# Tuning a minibinder against an acyl carrier protein

The target is an acyl carrier protein from Chloroflexota.

Target sequence: MADTTQRVIQVVARELRTPESSITAASKFQEDLGADSLALTRLGMALETEFGCTVLDDDAELIVTVGGMVTYIEGRLAA

Starting binder: MSVRELVEELVSHSGDEELKRRIREKARDPAFAEHVASHVAYAREELSEEAAERFYRRLLRAAEKELDR

Predicted starting complex, target first:
């Protein structure tokens, strides 16, 4: 089973049309990966579907990097 | 559904007539229209009705942010 980081990277790569090899935990969705607000909204929904969790609206605005999203999702799944 | 029809589906979820007007005006730019339409199509094909409603609210808010840029 791919770990959470690998799964997040796969979804991000698919949604943002970016090679998986170019994505790291430090990658910033907007500044590094070029996502605008619309793309981030869809990415959040795709991640909710992938993991079966809910990404809260208030929390989503605070998540800037791929690693931040991984940490957030891991916290949601542990709860 | 056409790009135009998908954009109209999104705006139909808003009760804010000024936001609807702004989105329709910006959608005259084909790049914006196609970008929005791709997200609405995703919701129609991939999301439950409940998740789609949540997505449309979030998408309307995100579109407003892009319009203000």
């Amino acid at each position: 089973m791919a770990d959470t980081t690998q799964r997040v990277i796969q979804v991000v790569a698919r949604e943002l049309r970016t090679p998986e090899s170019s994505i790291t935990a430090a990658s910033k969705f907007q500044e590094d990966l070029g996502a605008d607000s619309l793309a981030l909204t869809r990415l959040g929904m795709a991640l909710e579907t992938e993991f079966g969790c809910t990404v809260l609206d208030d929390d989503a605005e605070l998540i800037v990097t791929v690693g931040g999203m991984v940490t957030y999702i891991e916290g949601r799944l542990a709860a | 559904m056409s790009v135009r029809e998908l954009v109209e589906e999104l705006v139909s979820h808003s009760g804010d007539e000024e936001l609807k007007r702004r989105i329709r005006e910006k959608a005259r730019d084909p790049a914006f229209a196609e970008h929005v339409a791709s997200h609405v199509a995703y919701a129609r094909e991939e999301l439950s009705e409940e998740a789609a409603e949540r997505f449309y609210r979030r998408l309307l808010r995100a579109a407003e942010k892009e319009l203000d840029r």

The structures and the effects of mutations described here were all computed by a prediction model rather than measured.

## Around target R42, M45 and D57

The first candidate combined S38→A, Y42→M and F55→Q. Binder S38 had grazed target R42, Y42 had rested on the same arginine, and F55 had covered target T41, R42 and M45. Predicted affinity fell, so the starting binder remained the working design. No reliable pose emerged, but giving up two aromatic rings may have removed much of the nonpolar contact.

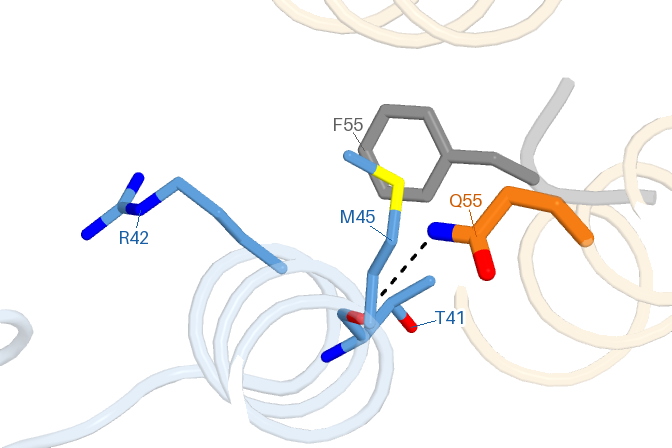
Close-up of F55→Q beside target T41, R42 and M45, with the old side chain gray, the new one orange and target residues blue. Only one of the repeated predictions is pictured each time, with dashes for its possible hydrogen bonds; the text counts only contacts that most of the models share.

Next came Y42→F and R58→F. Binder Y42 lay against target R42, while R58 formed salt bridges with target E48 and D57, touched M45 and hydrogen-bonded to the V55 backbone. Predicted affinity rose sharply, and this became the working design. F42 reached target M45 as well as R42, and F58 lay across target L56, D57 and D58. Binder L47 also met target M45, R54 hydrogen-bonded to the target L56 backbone, and R61 paired with target D58. Burying rings may have been worth more than exposed salt bridges, which compete with water, though neither mutation was tested alone.

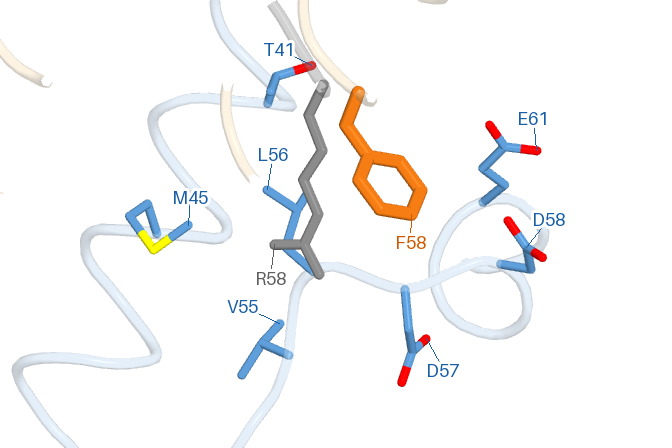
R58→F shown with target M45, V55, L56, D57 and D58.

F58→M, L59→Y and R61→L then changed the binder's fourth helix. F58 had covered target L56 through D58, L59 had touched target L38 and T41, and R61 had paired with target D58 and E61. The candidate came out far behind in the prediction and was dropped. Without a dependable pose the cause was uncertain: a lost ring, a crowded tyrosine and missing salt bridges were all possible.

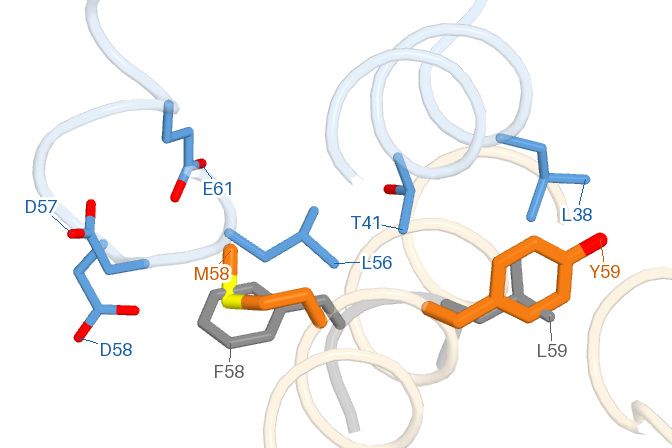
F58→M and L59→Y near target L38, T41, L56, D57 and D58.

Another candidate carried L47→R, F58→Y and E66→S. Binder L47 sat on target M45, F58 on target L56 through D58, and E66 lay against target D36 while hydrogen-bonding to S37. The modelled interaction got much weaker, and the working design stood. The model could not place this binder confidently. Charge beside a methionine, an added hydroxyl or the shortened side chain at 66 could each have contributed.

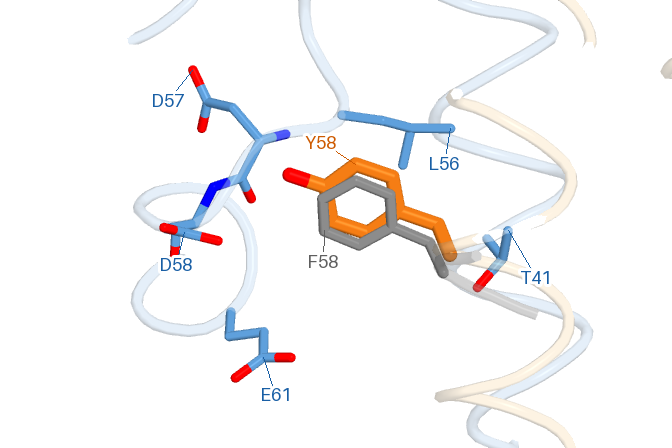
F58→Y beside target L56, D57, D58 and E61.

A51→V and F55→I introduced two branched side chains. Binder A51 had only brushed target M45, whereas F55 spanned target T41, R42 and M45. The pair was far inferior by the score and was discarded. V51 skimmed target E48, and I55 touched target M45 and L56 but missed T41 and R42. Binder L59 also lost target L38. Isoleucine probably could not match the ring's reach, and both new residues are less suited to helices.

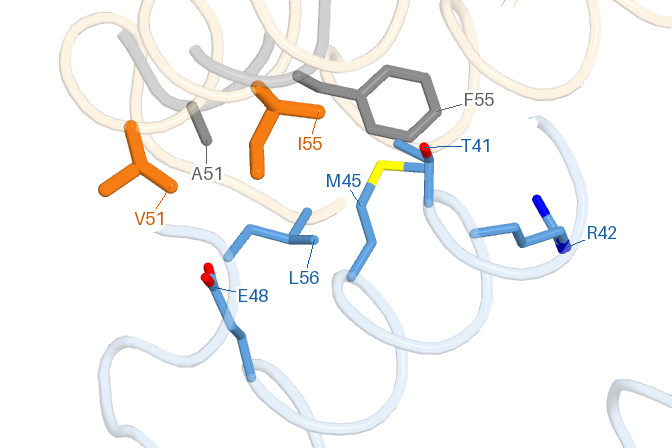
F55→I and A51→V among target T41, R42, M45, E48 and L56.

## Target L38 and the helix that follows it

H35→E was paired with E46→N. Binder H35 had hydrogen-bonded to target D36 and touched L38, while E46 had no stable partner. Predicted affinity rose, and both mutations entered the working design. E35 stayed on target L38, N46 remained unengaged, and binder E66 gained contact with target L38. The contacts did not readily explain the gain, since E35 traded a hydrogen bond for a negative charge near target D36.

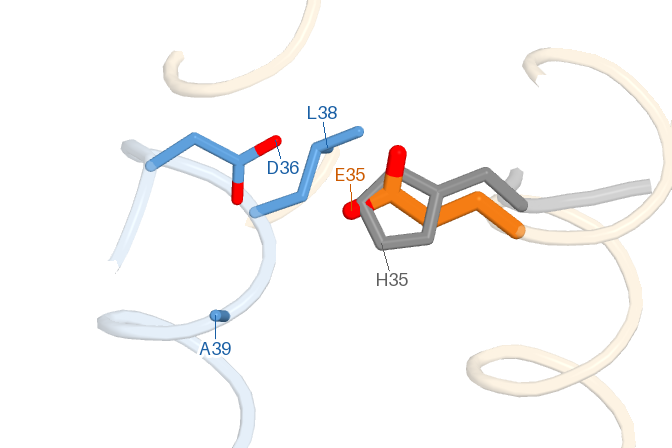
H35→E next to target D36, L38 and A39.

The following candidate made A51→G and L59→A. Binder A51 was at the edge of target M45, and L59 nestled against target L38 and T41. Predicted affinity dropped steeply, so neither was kept. No trustworthy complex was modelled. Alanine may have left a gap against the target, and glycine may have loosened the binder's helix.

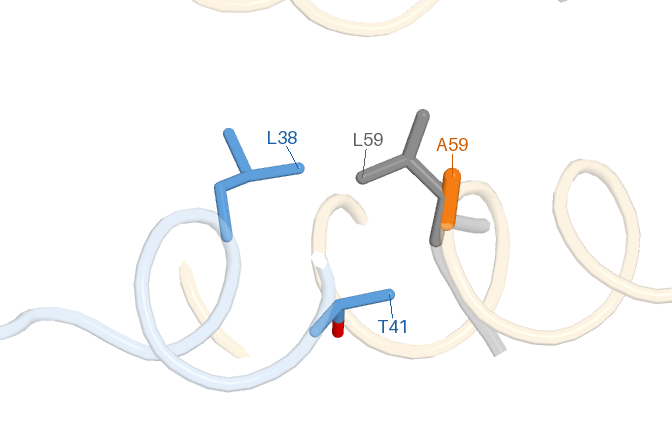
L59→A opposite target L38 and T41.

L47→A and F55→R altered two binder residues that shared target M45, with F55 also touching target T41 and R42. The modelled interaction weakened greatly, leaving the working design unchanged. The pose was too uncertain to read, but the mutations likely uncovered the methionine and brought a positive charge close to target R42.

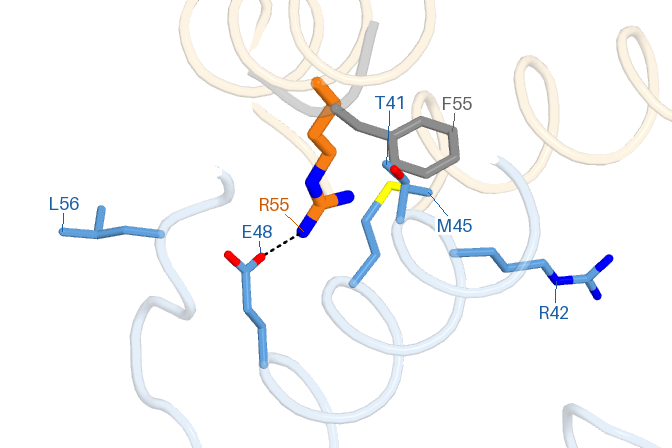
F55→R with target T41, R42, M45, E48 and L56.

M1→R, S38→I and H39→S were tried together. Binder M1 had no lasting contact, S38 just reached target R42, and H39 leaned on target L38 and R42. This candidate came out ahead in the prediction and became the working design. R1 made no steady contact, I38 settled on target R42, and S39 only skimmed the histidine's former partners. Binder E35 gained a salt bridge to target R42, F32 met target L38, and F42 reached target A46, while E66 lost target L38. Moving bulk from position 39 to 38 may have fitted the third helix better around the arginine.

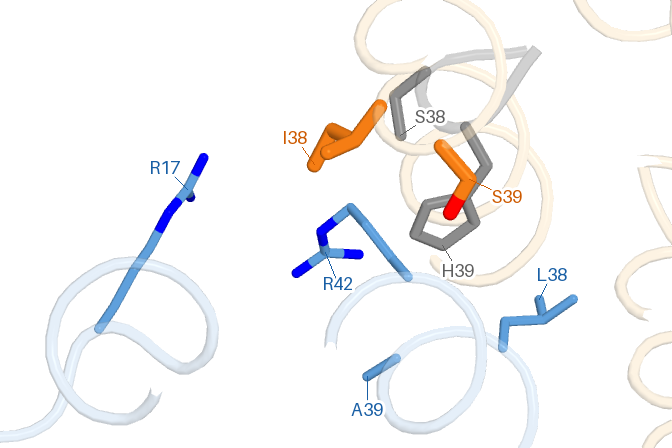
H39→S and S38→I around target L38, A39 and R42.

A62→F and K65→T came next. Binder A62 sat against target S37 and L38, and K65 touched target S37 and paired with E61. By the score the candidate was much inferior, and it was set aside. It had no convincing pose. A ring may not have fitted in alanine's space, and threonine could not supply the salt bridge.

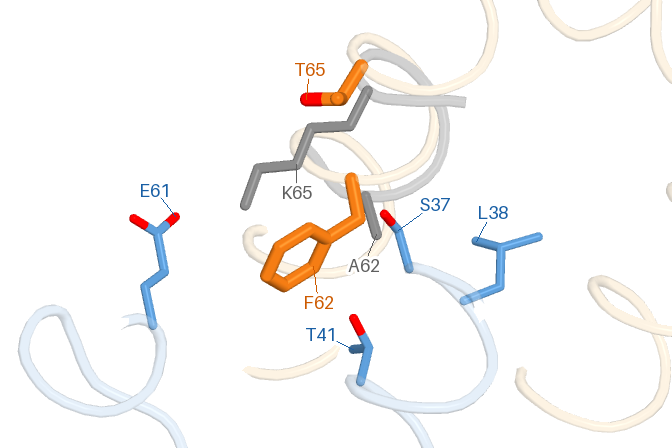
A62→F and K65→T facing target S37, L38, T41 and E61.

The next pair was I38→V and L59→E. Binder I38 rested on target R42, and L59 on target L38 and T41. Predicted affinity fell a long way, and the working design was retained. V38 hardly reached target R42, while E59 kept target L38 but lost T41. Shorter reach and the cost of burying a carboxylate against leucine were plausible causes.

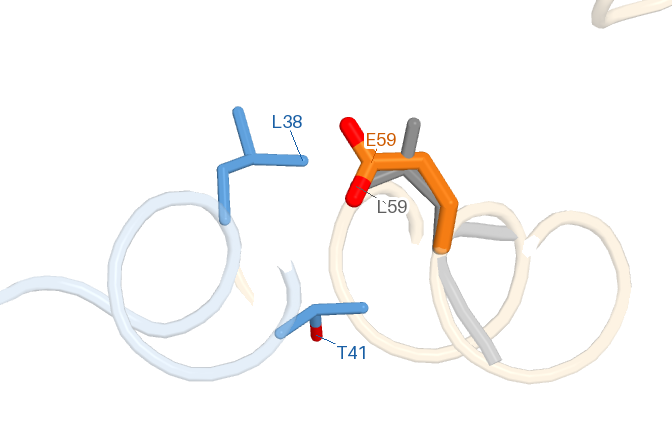
L59→E beside target L38 and T41.

## The acidic patches of the target

F55→Q and F58→R replaced the binder rings lying on target T41, R42 and M45 and on target L56 and D57, respectively. The modelled interaction became far weaker, and the pair was not adopted. Q55 touched target M45 and hydrogen-bonded to E48. R58 regained its salt bridges to target E48 and D57 and its bond to the V55 backbone. However, binder R54 lost its hydrogen bond to target L56, and L59 left target L38. The added polar contacts apparently did not repay the lost packing.

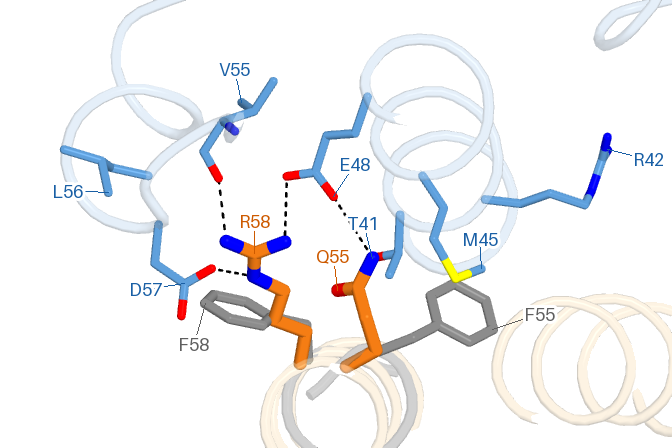
F58→R and F55→Q with target T41, R42, M45, E48, V55 and D57.

K65→H and E66→K changed the end of the fourth helix. Binder K65 touched target S37 and paired with E61. E66 hydrogen-bonded to the side chain and backbone of target S37, despite the like charge of nearby D36. The candidate finished far behind in the prediction and was abandoned. H65 found no steady partner, while K66 formed a salt bridge with target D36 and touched L38. Binder A62 gained a backbone hydrogen bond to target S37, but the original bonds to S37 and E61 seem to have been worth more than these gains.

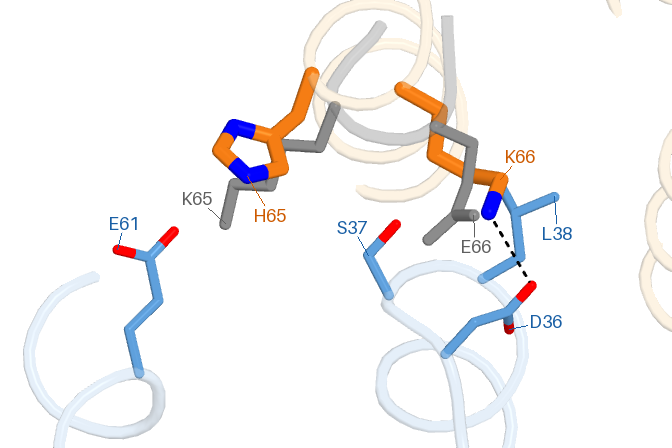
E66→K and K65→H near target D36, S37, L38 and E61.

## The binder helix facing target R42

One candidate joined F42→D with R69→K. Binder F42 covered target R42, M45 and A46, and R69 lightly touched target D36. Predicted affinity fell, so the working design stayed. D42 only grazed target R42, with no salt bridge, and K69 brushed target Q30. Binder S39 moved onto target R42 as I38 lost it. Aspartate was probably too short and polar to replace the ring.

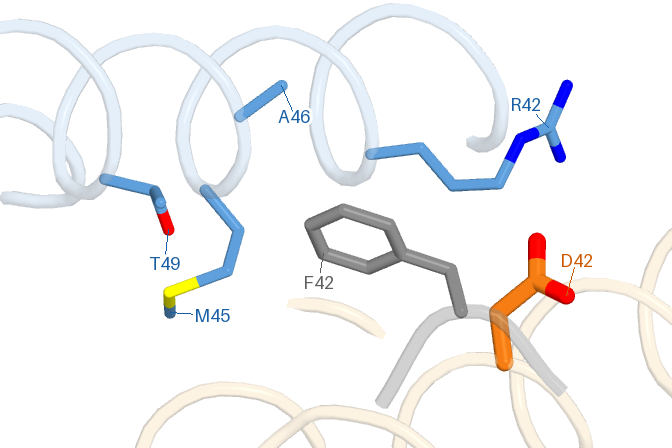
F42→D opposite target R42, M45, A46 and T49.

H13→R, S39→D and F58→R were then combined. Binder H13 had no regular partner, S39 skimmed target L38 and R42, and F58 lay on target L56 and D57. The result was far inferior by the score and was not carried forward. R13 stayed unengaged, D39 formed a salt bridge with target R42, and R58 again bound target E48, D57 and the V55 backbone. Meanwhile binder I38 and F42 both lost target R42, and F42 lost target A46. Salt bridges again seemed a poor exchange for packing.

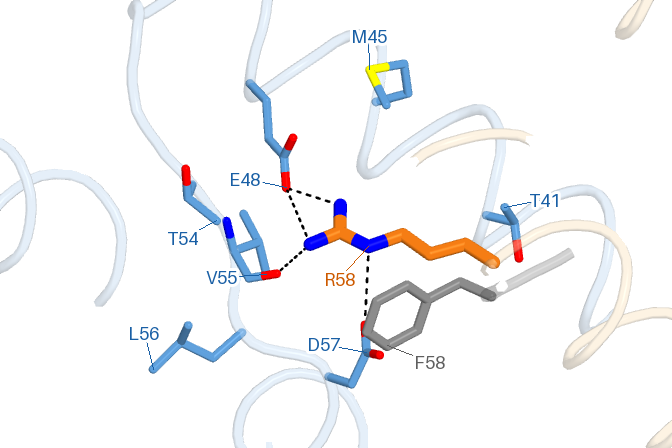
F58→R among target M45, E48, V55, L56 and D57.

V36→L, F42→E and A51→Y formed another candidate. Binder V36 and A51 had slight contact with target L38 and M45, respectively, while F42 spread over target R42, M45 and A46. Predicted affinity dropped heavily, and the mutations were rejected. L36 pressed on target L38, but E42 merely brushed target M45, Y51 had no steady partner, and binder I38 lost target R42. As with aspartate, the acid at 42 formed no salt bridge, so losing the ring was a likely contributor.

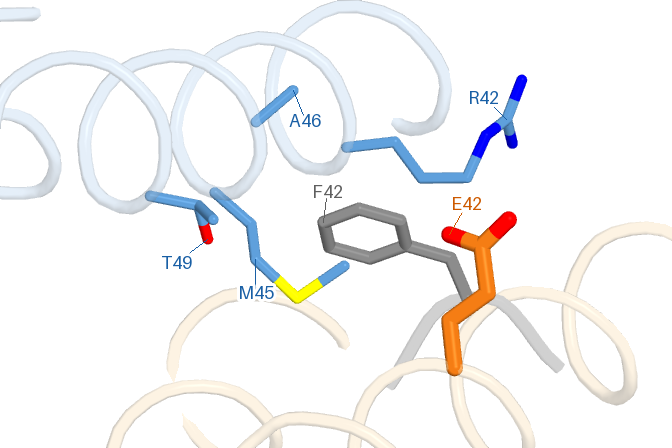
F42→E beside target R42, M45, A46 and T49.

## What the predictions favor

The best design carried M1→R, H35→E, S38→I, H39→S, Y42→F, E46→N and R58→F. Its interface was modelled with confidence, and its predicted affinity was far above that of the starting binder.

Final binder: RSVRELVEELVSHSGDEELKRRIREKARDPAFAEEVAISVAFARENLSEEAAERFYRFLLRAAEKELDR

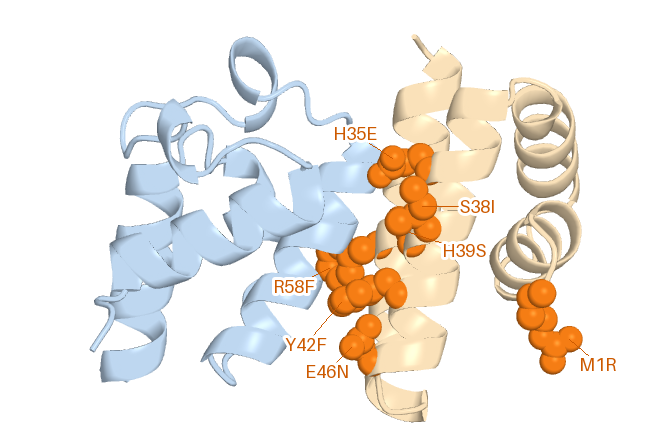
The whole final complex, with the target pale blue, the binder pale orange and side chains that differ from the start as orange spheres.

Every candidate changed several residues, so preferences at single positions remained inferences. The predictions favored a nonpolar center, with binder F42, F55 and L47 around target M45, F58 on target L56 and D57, and L59 and F32 on target L38. Target R42 was best served by I38, F42 and F55 packed against it, a salt bridge from E35, and a small serine at binder position 39. Alanine appeared to suit binder positions 51 and 62.

Around that center, the predictions favored polar side chains: binder R54 with target E48, R61 with target D58, K65 with target E61, and E66 hydrogen-bonded to target S37. They disfavored candidates that put charged or polar residues in place of the three central rings, resized L59, or gave up existing packing and hydrogen bonds for a new salt bridge.